The starting design is a nanobody (VHH) of 125 residues, and the model finds no settled way for it to sit on its target, the plasmid stabilization system protein ParE from Flavobacterium.

Target sequence: MRKLVLTTLARENLKDVFEFIEAEFGVNSRVKFANKVSKSLNLIVKNPELFPKSELNIRIHKCVITKQSTLYYTYTIKEIKVLSVFDTRQNPSKIKKFI

Starting design: DVQLVESGGGLVQPGGSLRLSCAASGRTFSSYSYGWFRQAPGKEREFVVAINSYGLTIDAVSLEGRFTISRDNAKNTVYLQINSLRPEDTAVYYCASSDKDPFDRVGDEGEWDYWGQGTLVTVSS

This is the structural model for those sequences.
């Protein structure tokens, strides 16, 4: 079974999105979003080829979690590596830093 | 500074269900991550499922989604729901916790700082 690894950047991205959702929509909405992220990660671990490759880099896959949030990952024989999470509601200047 | 006490283990029939509980004591239950591990006789302890402080969960793919973790911050309790029990699920089940987000290495036991004593689940054949 491949290990699931979140980079420091990916963990910071998720934290920022969780905090945004909780502040704007409350704790229940954050929990629902966290469950969607978890389901997506479990699908990726089961079949890392399930989601399409990114147009930006053919070695990177993208997983649409919600209309607003997309997760980017790569994988090897031994691991799944989550590289970043992008949310369209975040500051546009932060978007350039993650791509 | 965190004590974990598992309960709910016992003898069950194949195809049955069981819910394990992990009572956590300590000042900061809601900020901790929790996980379940298991050790079958003669085997190494293996990761089952984990939940972080935000409710994000990760489970072992080999378990086919039969194991669901949840947390109740009001009761300082973590649960493991086990469905469709099989004889190979016979093991001692351990609750573990971390004050960090261990999700970059969930299966690495060194990422988990506190461990319970375990509760035995026996699935008859």
């Amino acid at each position: 079974m491949r290990k699931l690894v979140l980079t420091t950047l990916a963990r910071e991205n998720l934290k920022d999105v969780f905090e945004f959702i909780e502040a704007e929509f409350g704790v229940n909405s954050r929990v629902k979003f966290a469950n969607k992220v978890s389901k997506s990660l479990n699908l990726i671990v089961k079949n890392p080829e399930l989601f399409p490759k990114s147009e930006l880099n053919i070695r990177i896959h993208k997983c649409v979690i919600t209309k607003q949030s997309t997760l980017y990952y790569t994988y090897t024989i031994k691991e799944i590596k989550v590289l970043s999470v992008f949310d369209t509601r975040q500051n546009p200047s932060k978007i350039k830093k993650f791509i | 500074d965190v004590q974990l006490v598992e309960s709910g283990g016992g003898l069950v029939q194949p195809g049955g269900s069981l819910r394990l509980s992990c009572a956590a004591s300590g000042r900061t239950f809601s900020s901790y991550s929790y996980g379940w591990f298991r050790q079958a006789p003669g085997k190494e302890r293996e990761f089952v499922v984990a939940i972080n402080s935000y409710g994000l969960t990760i489970d072992a793919v080999s378990l086919e989604g039969r194991f669901t973790i949840s947390r109740d911050n009001a009761k300082n309790t973590v649960y493991l729901q086990i469905n469709s029990l099989r004889p190979e699920d016979t093991a001692v089940y351990y609750c573990a916790s971390s004050d960090k987000d261990p999700f970059d290495r969930v299966g690495d036991e060194g990422e988990w700082d506190y461990w319970g004593q375990g509760t035995l689940v026996t699935v008859s054949s």

All structures and binding effects here are computed estimates, and none has been tested by experiment. Residues are numbered sequentially along each chain, with no antibody scheme. Each trial edits the incumbent, the best design so far.

Trial 1 makes D101V in the binder's CDR3 loop, and by the model's reckoning the variant is a weaker binder than the start. A carboxylate gives way to a branched hydrophobic group, but neither design has a reliable placement, so contacts cannot explain the decline.

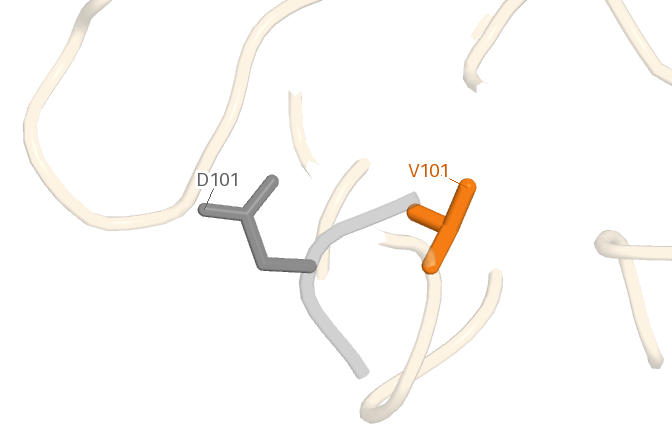
D101V, with the old binder laid onto the new pose, the old side chain gray and the new orange; target residues, blue in close-ups, are too distant to draw here. Only one of the repeated predictions is pictured each time, with dashes for its possible hydrogen bonds; a bond that most other predictions lack is treated as absent in the text.

In trial 2, Y54F in CDR2 is predicted to reduce affinity. The edit removes only a hydroxyl, and with the pose still uncertain, no partner can be assigned to that group.

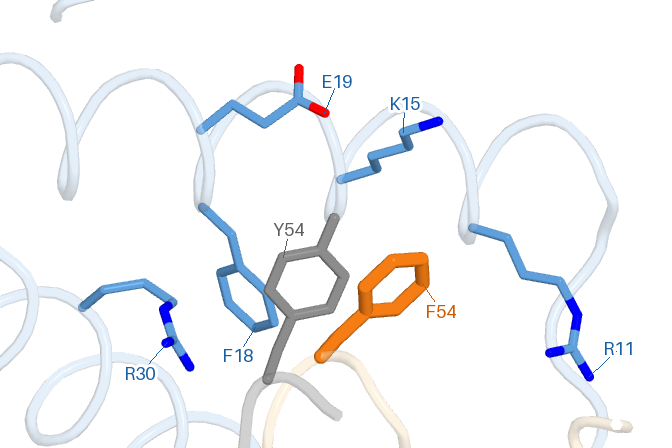
Y54F with target residues R11, K15, F18, E19 and R30.

S53G in CDR2, trial 3, strongly favors binding in the model. The binder now has a well-defined pose, although G53 only grazes target R30. Glycine may help indirectly, by making room or letting the loop bend so that its neighbors fit. S53G is carried forward.

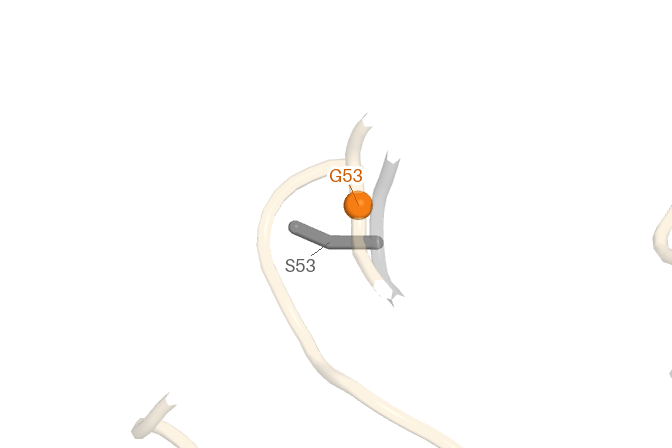
S53G, with no target residue near enough to draw.

In trial 4, G55E in CDR2 roughly ties with the incumbent on predicted affinity. Glycine brushes target R30, A34, N35 and S38, and glutamate adds only a glancing contact with V31, while binder F103 stops packing against target L6. The longer side chain seems tolerated but finds no firm partner, and it is not kept.

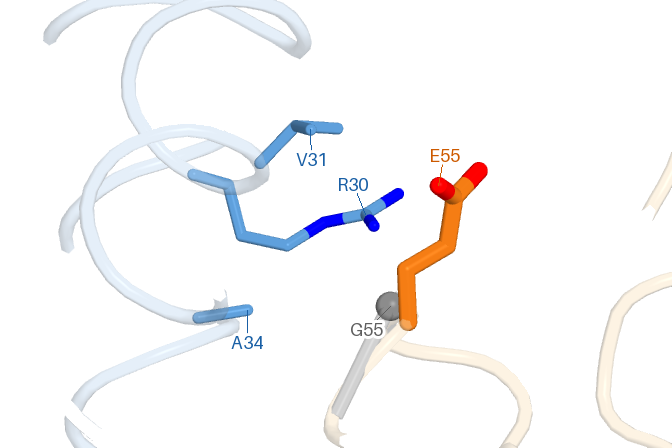
G55E with target residues R30, V31 and A34.

Once L56R is made in trial 5, the binder is expected to grip far more loosely. This CDR2 leucine rests against target F18, V37 and S38, whereas arginine leaves no dependable pose. A largely nonpolar patch probably offers little compensation for burying a charge.

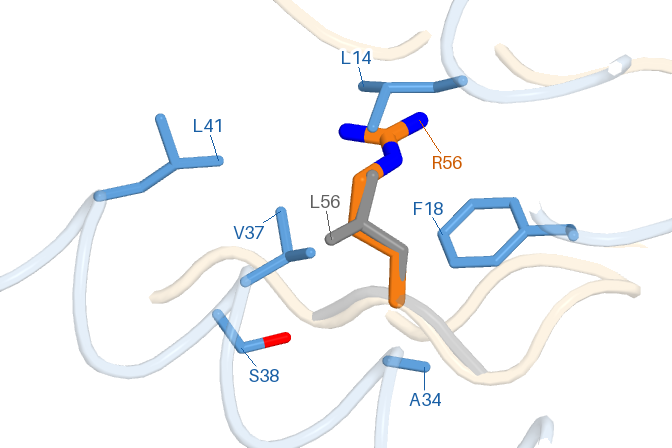
L56R laid onto the earlier pose, with target residues including F18, V37 and S38.

With I58V in CDR2, trial 6, predicted binding deteriorates sharply. Isoleucine only skims target L4, yet removing a single carbon makes the placement uncertain. So light a contact does not explain so large a loss.

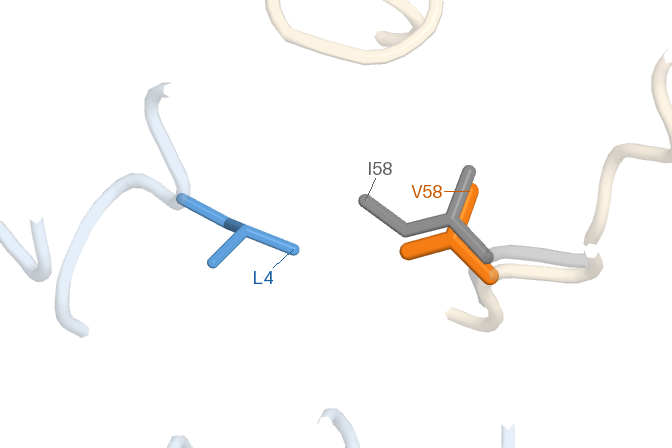
I58V with target residue L4.

Trial 7 makes I58A, which the model rates a much weaker binder than the incumbent. Alanine removes most of the side chain that reaches toward target L4, and the pose is again unresolved. Together with valine, it suggests that bulk matters here.

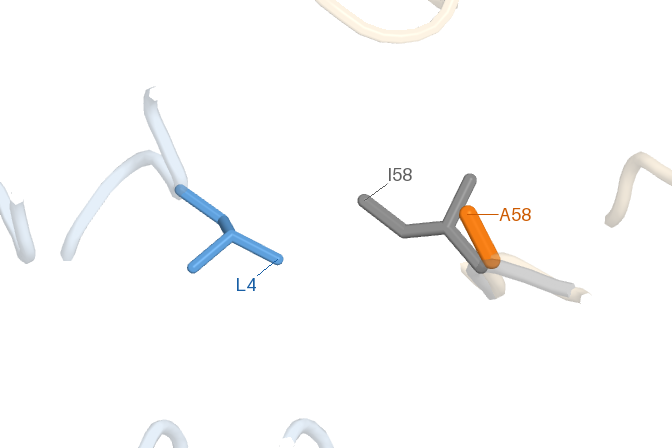
I58A laid onto the earlier pose, with target residue L4.

Y54N, in trial 8, is predicted to reduce affinity greatly. In the incumbent, Y54 lies against target K15, F18, E19 and R30, hydrogen bonds to E19 and makes a backbone hydrogen bond with R30. Asparagine yields no reliable pose, probably because its short amide cannot span that surface.

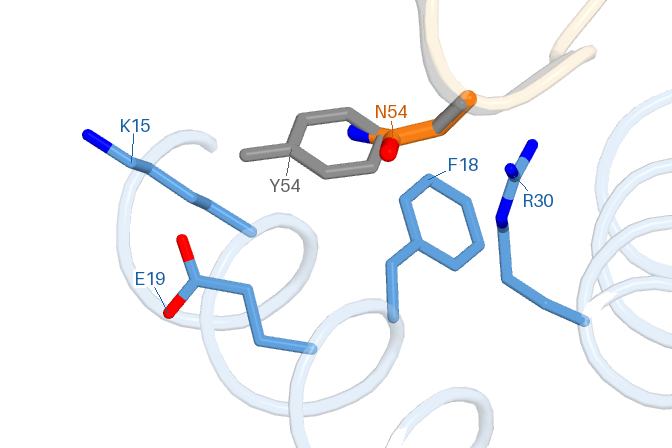
Y54N with target residues K15, F18, E19 and R30.

In trial 9, L56H strongly disfavors binding in the model. Leucine's fit against target F18, V37 and S38 gives way to an uncertain placement. Like arginine, histidine is more polar and differently shaped, which suggests that this patch prefers an aliphatic partner.

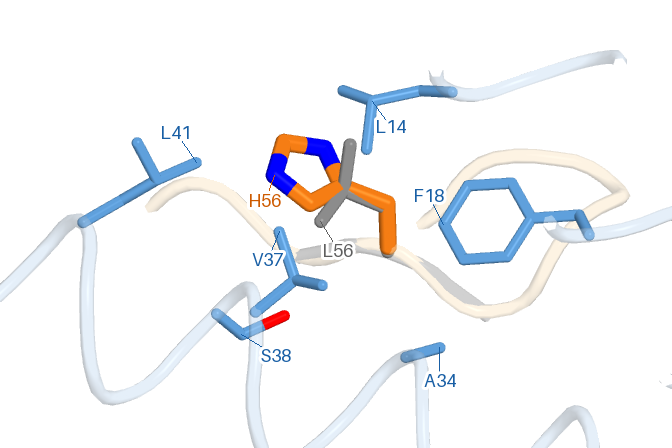
L56H laid onto the earlier pose, with target residues including F18, V37 and S38.

D104G in CDR3, trial 10, beats the incumbent on predicted affinity. Aspartate packs against target V5 and forms a salt bridge with R11; glycine instead makes a backbone-to-backbone hydrogen bond with target L6. Binder D101 takes over the bridge to R11, while binder F103 loses its packing with L6. Glycine plausibly lets the loop lie against the target's strand without leaving the arginine unpaired. D104G joins S53G in the incumbent.

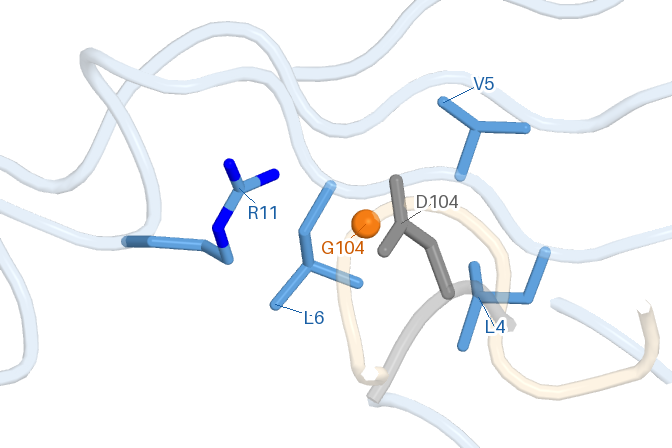
D104G with target residues L4, V5, L6 and R11.

After Y54Q in trial 11, the binder is expected to hold the target much more loosely. Glutamine retains the contact with target F18 and the backbone bond with R30, but loses the packing against K15, E19 and R30 and the hydrogen bond to E19. Binder L56 also loses its packing with target S38. A flexible amide appears to be a poor substitute for the broad ring.

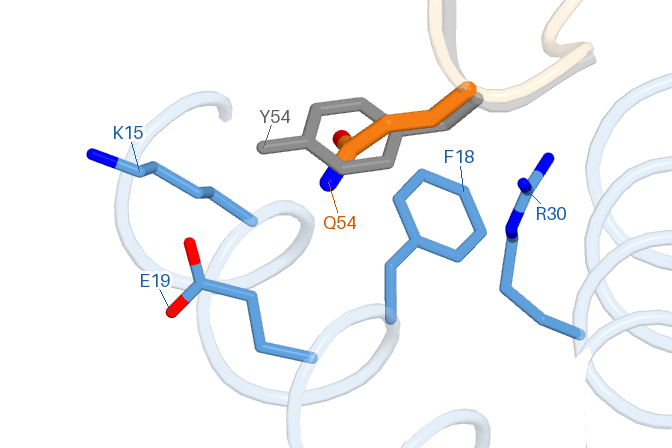
Y54Q with target residues K15, F18, E19 and R30.

With R105Y in CDR3, trial 12, predicted binding improves greatly. Arginine merely brushes target L4, whereas tyrosine packs against target K3. Binder D59 also gains a hydrogen bond to target N42, and D101 adds packing against R11. An aromatic ring can lie along lysine's carbon chain without the repulsion of like charges, which may explain the gain. R105Y is carried forward with S53G/D104G.

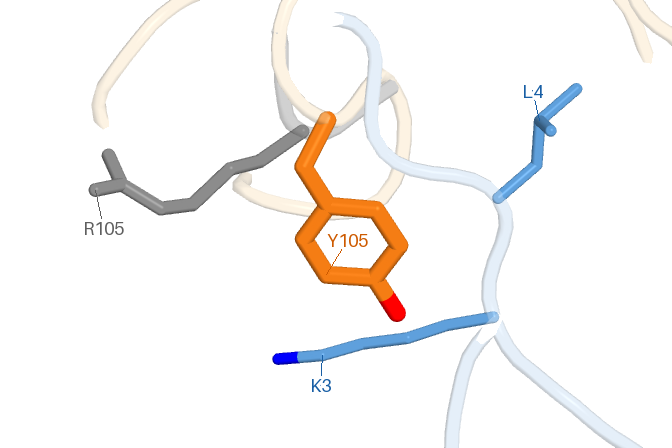
R105Y with target residues K3 and L4.

Trial 13 makes Y54F on this incumbent, and by the model's reckoning it gives a far weaker binder. Phenylalanine keeps the ring but lacks the hydroxyl needed to bond with target E19, and no clear pose remains. As in trial 2, the ring alone seems insufficient.

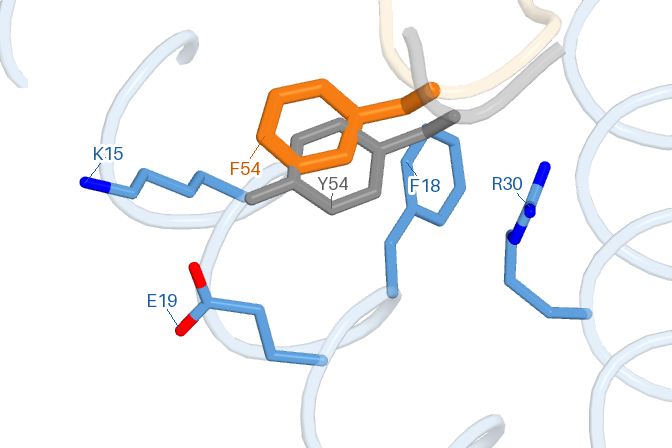
Y54F with target residues K15, F18, E19 and R30.

Y54T, in trial 14, is predicted to cut affinity sharply. The binder again has no reliable placement. Threonine offers a hydroxyl, but is presumably too short to carry it to target E19 or to cover K15 and F18 as tyrosine does.

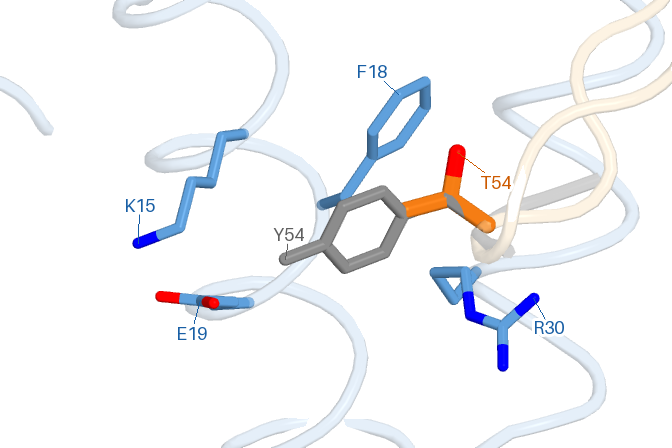
Y54T laid onto the earlier pose, with target residues K15, F18, E19 and R30.

In trial 15, I58M weighs heavily against binding in the model. In this incumbent, isoleucine packs against target L4, and methionine leaves the pose in doubt. Both are hydrophobic, so isoleucine's branched, less flexible shape may matter as well as its bulk.

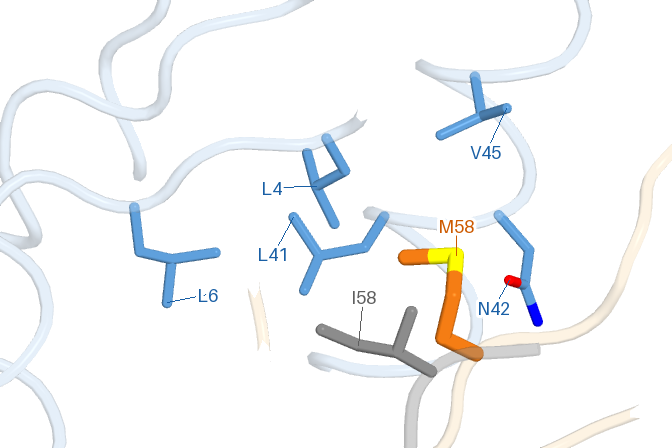
I58M with target residues L4, L6, L41, N42 and V45.

F103W in CDR3, trial 16, loses to the incumbent on predicted affinity by a wide margin. Phenylalanine lightly touches target L6 and R11. Tryptophan packs against R11 and bonds backbone to backbone with L6, but binder G104 loses its own bond to L6. The larger ring may shift the loop unfavorably, though this exchange does not clearly account for the size of the loss.

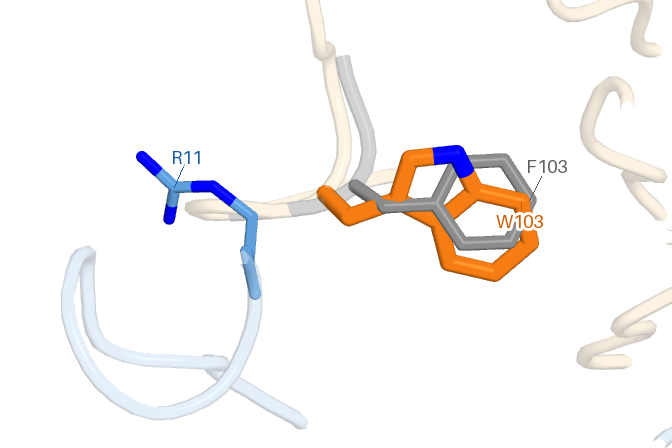
F103W with target residue R11.

Once I58V is made on the current incumbent in trial 17, the binder is expected to grip more loosely. This time valine keeps a defined pose and still packs against target L4, but binder D59 loses its hydrogen bond to target N42. The penalty is smaller than in trial 6, perhaps because the edited CDR3 helps hold the binder in place.

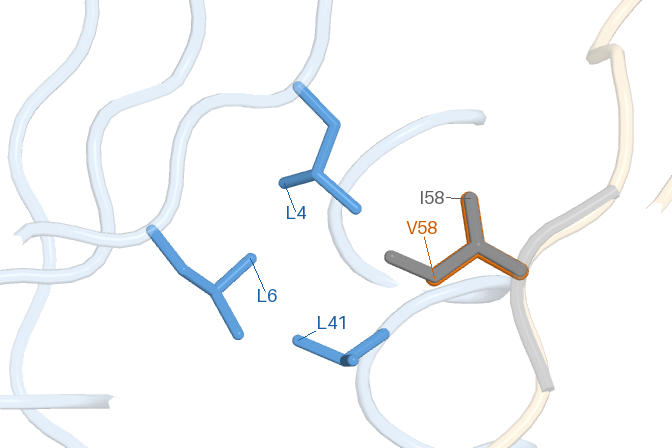
I58V with target residues L4, L6 and L41.

With G104V, in trial 18, predicted binding deteriorates severely. Glycine's backbone bond to target L6 is replaced by a faint contact with L4. Binder F47 gains packing with target M1, I58 gains packing with target L41, and D59 gains a backbone bond with target N42. However, binder Y54 loses both its packing and its bond with target E19, and T57 loses a hydrogen bond to target S38. Valine's bulk seems to shift the binder, with costs as far away as CDR2.

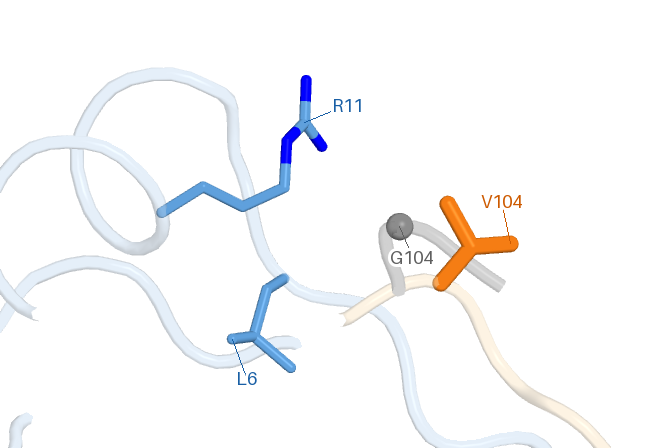
G104V with target residues L6 and R11.

The best design overall is S53G/D104G/R105Y. It has a confidently modeled interface and is predicted to bind far better than the start.

Final design: DVQLVESGGGLVQPGGSLRLSCAASGRTFSSYSYGWFRQAPGKEREFVVAINGYGLTIDAVSLEGRFTISRDNAKNTVYLQINSLRPEDTAVYYCASSDKDPFGYVGDEGEWDYWGQGTLVTVSS

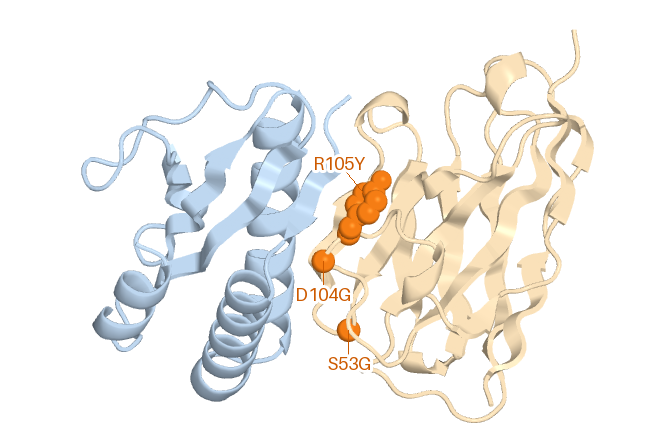
The whole final complex, with the target pale blue, the binder pale orange and the side chains changed by S53G/D104G/R105Y as orange spheres.

The predictions favor a binder that engages this target's helices with CDR2 and its N-terminal strand with CDR3. Binder position 54 needs both the ring and the hydroxyl of tyrosine, to cover target K15, F18 and R30 and bond to E19. Leucine at 56 suits the patch around target F18 and V37, and isoleucine at 58 suits target L4. Binder T57 and D59 hydrogen bond to target S38 and N42, respectively, and framework V61 rests against target M1, V45 and K46, although no trial edits these binder positions.

The model also favors glycine at 53, probably for room or flexibility, and at 104, where the backbone pairs with target L6. Aspartate at 101 complements target R11, and tyrosine at 105 lies against target K3. The predictions argue against replacing Y54 with phenylalanine or smaller polar residues, putting charged or polar groups at 56, shortening or reshaping I58, and adding bulk at 103 or 104, even when that bulk brings new contacts.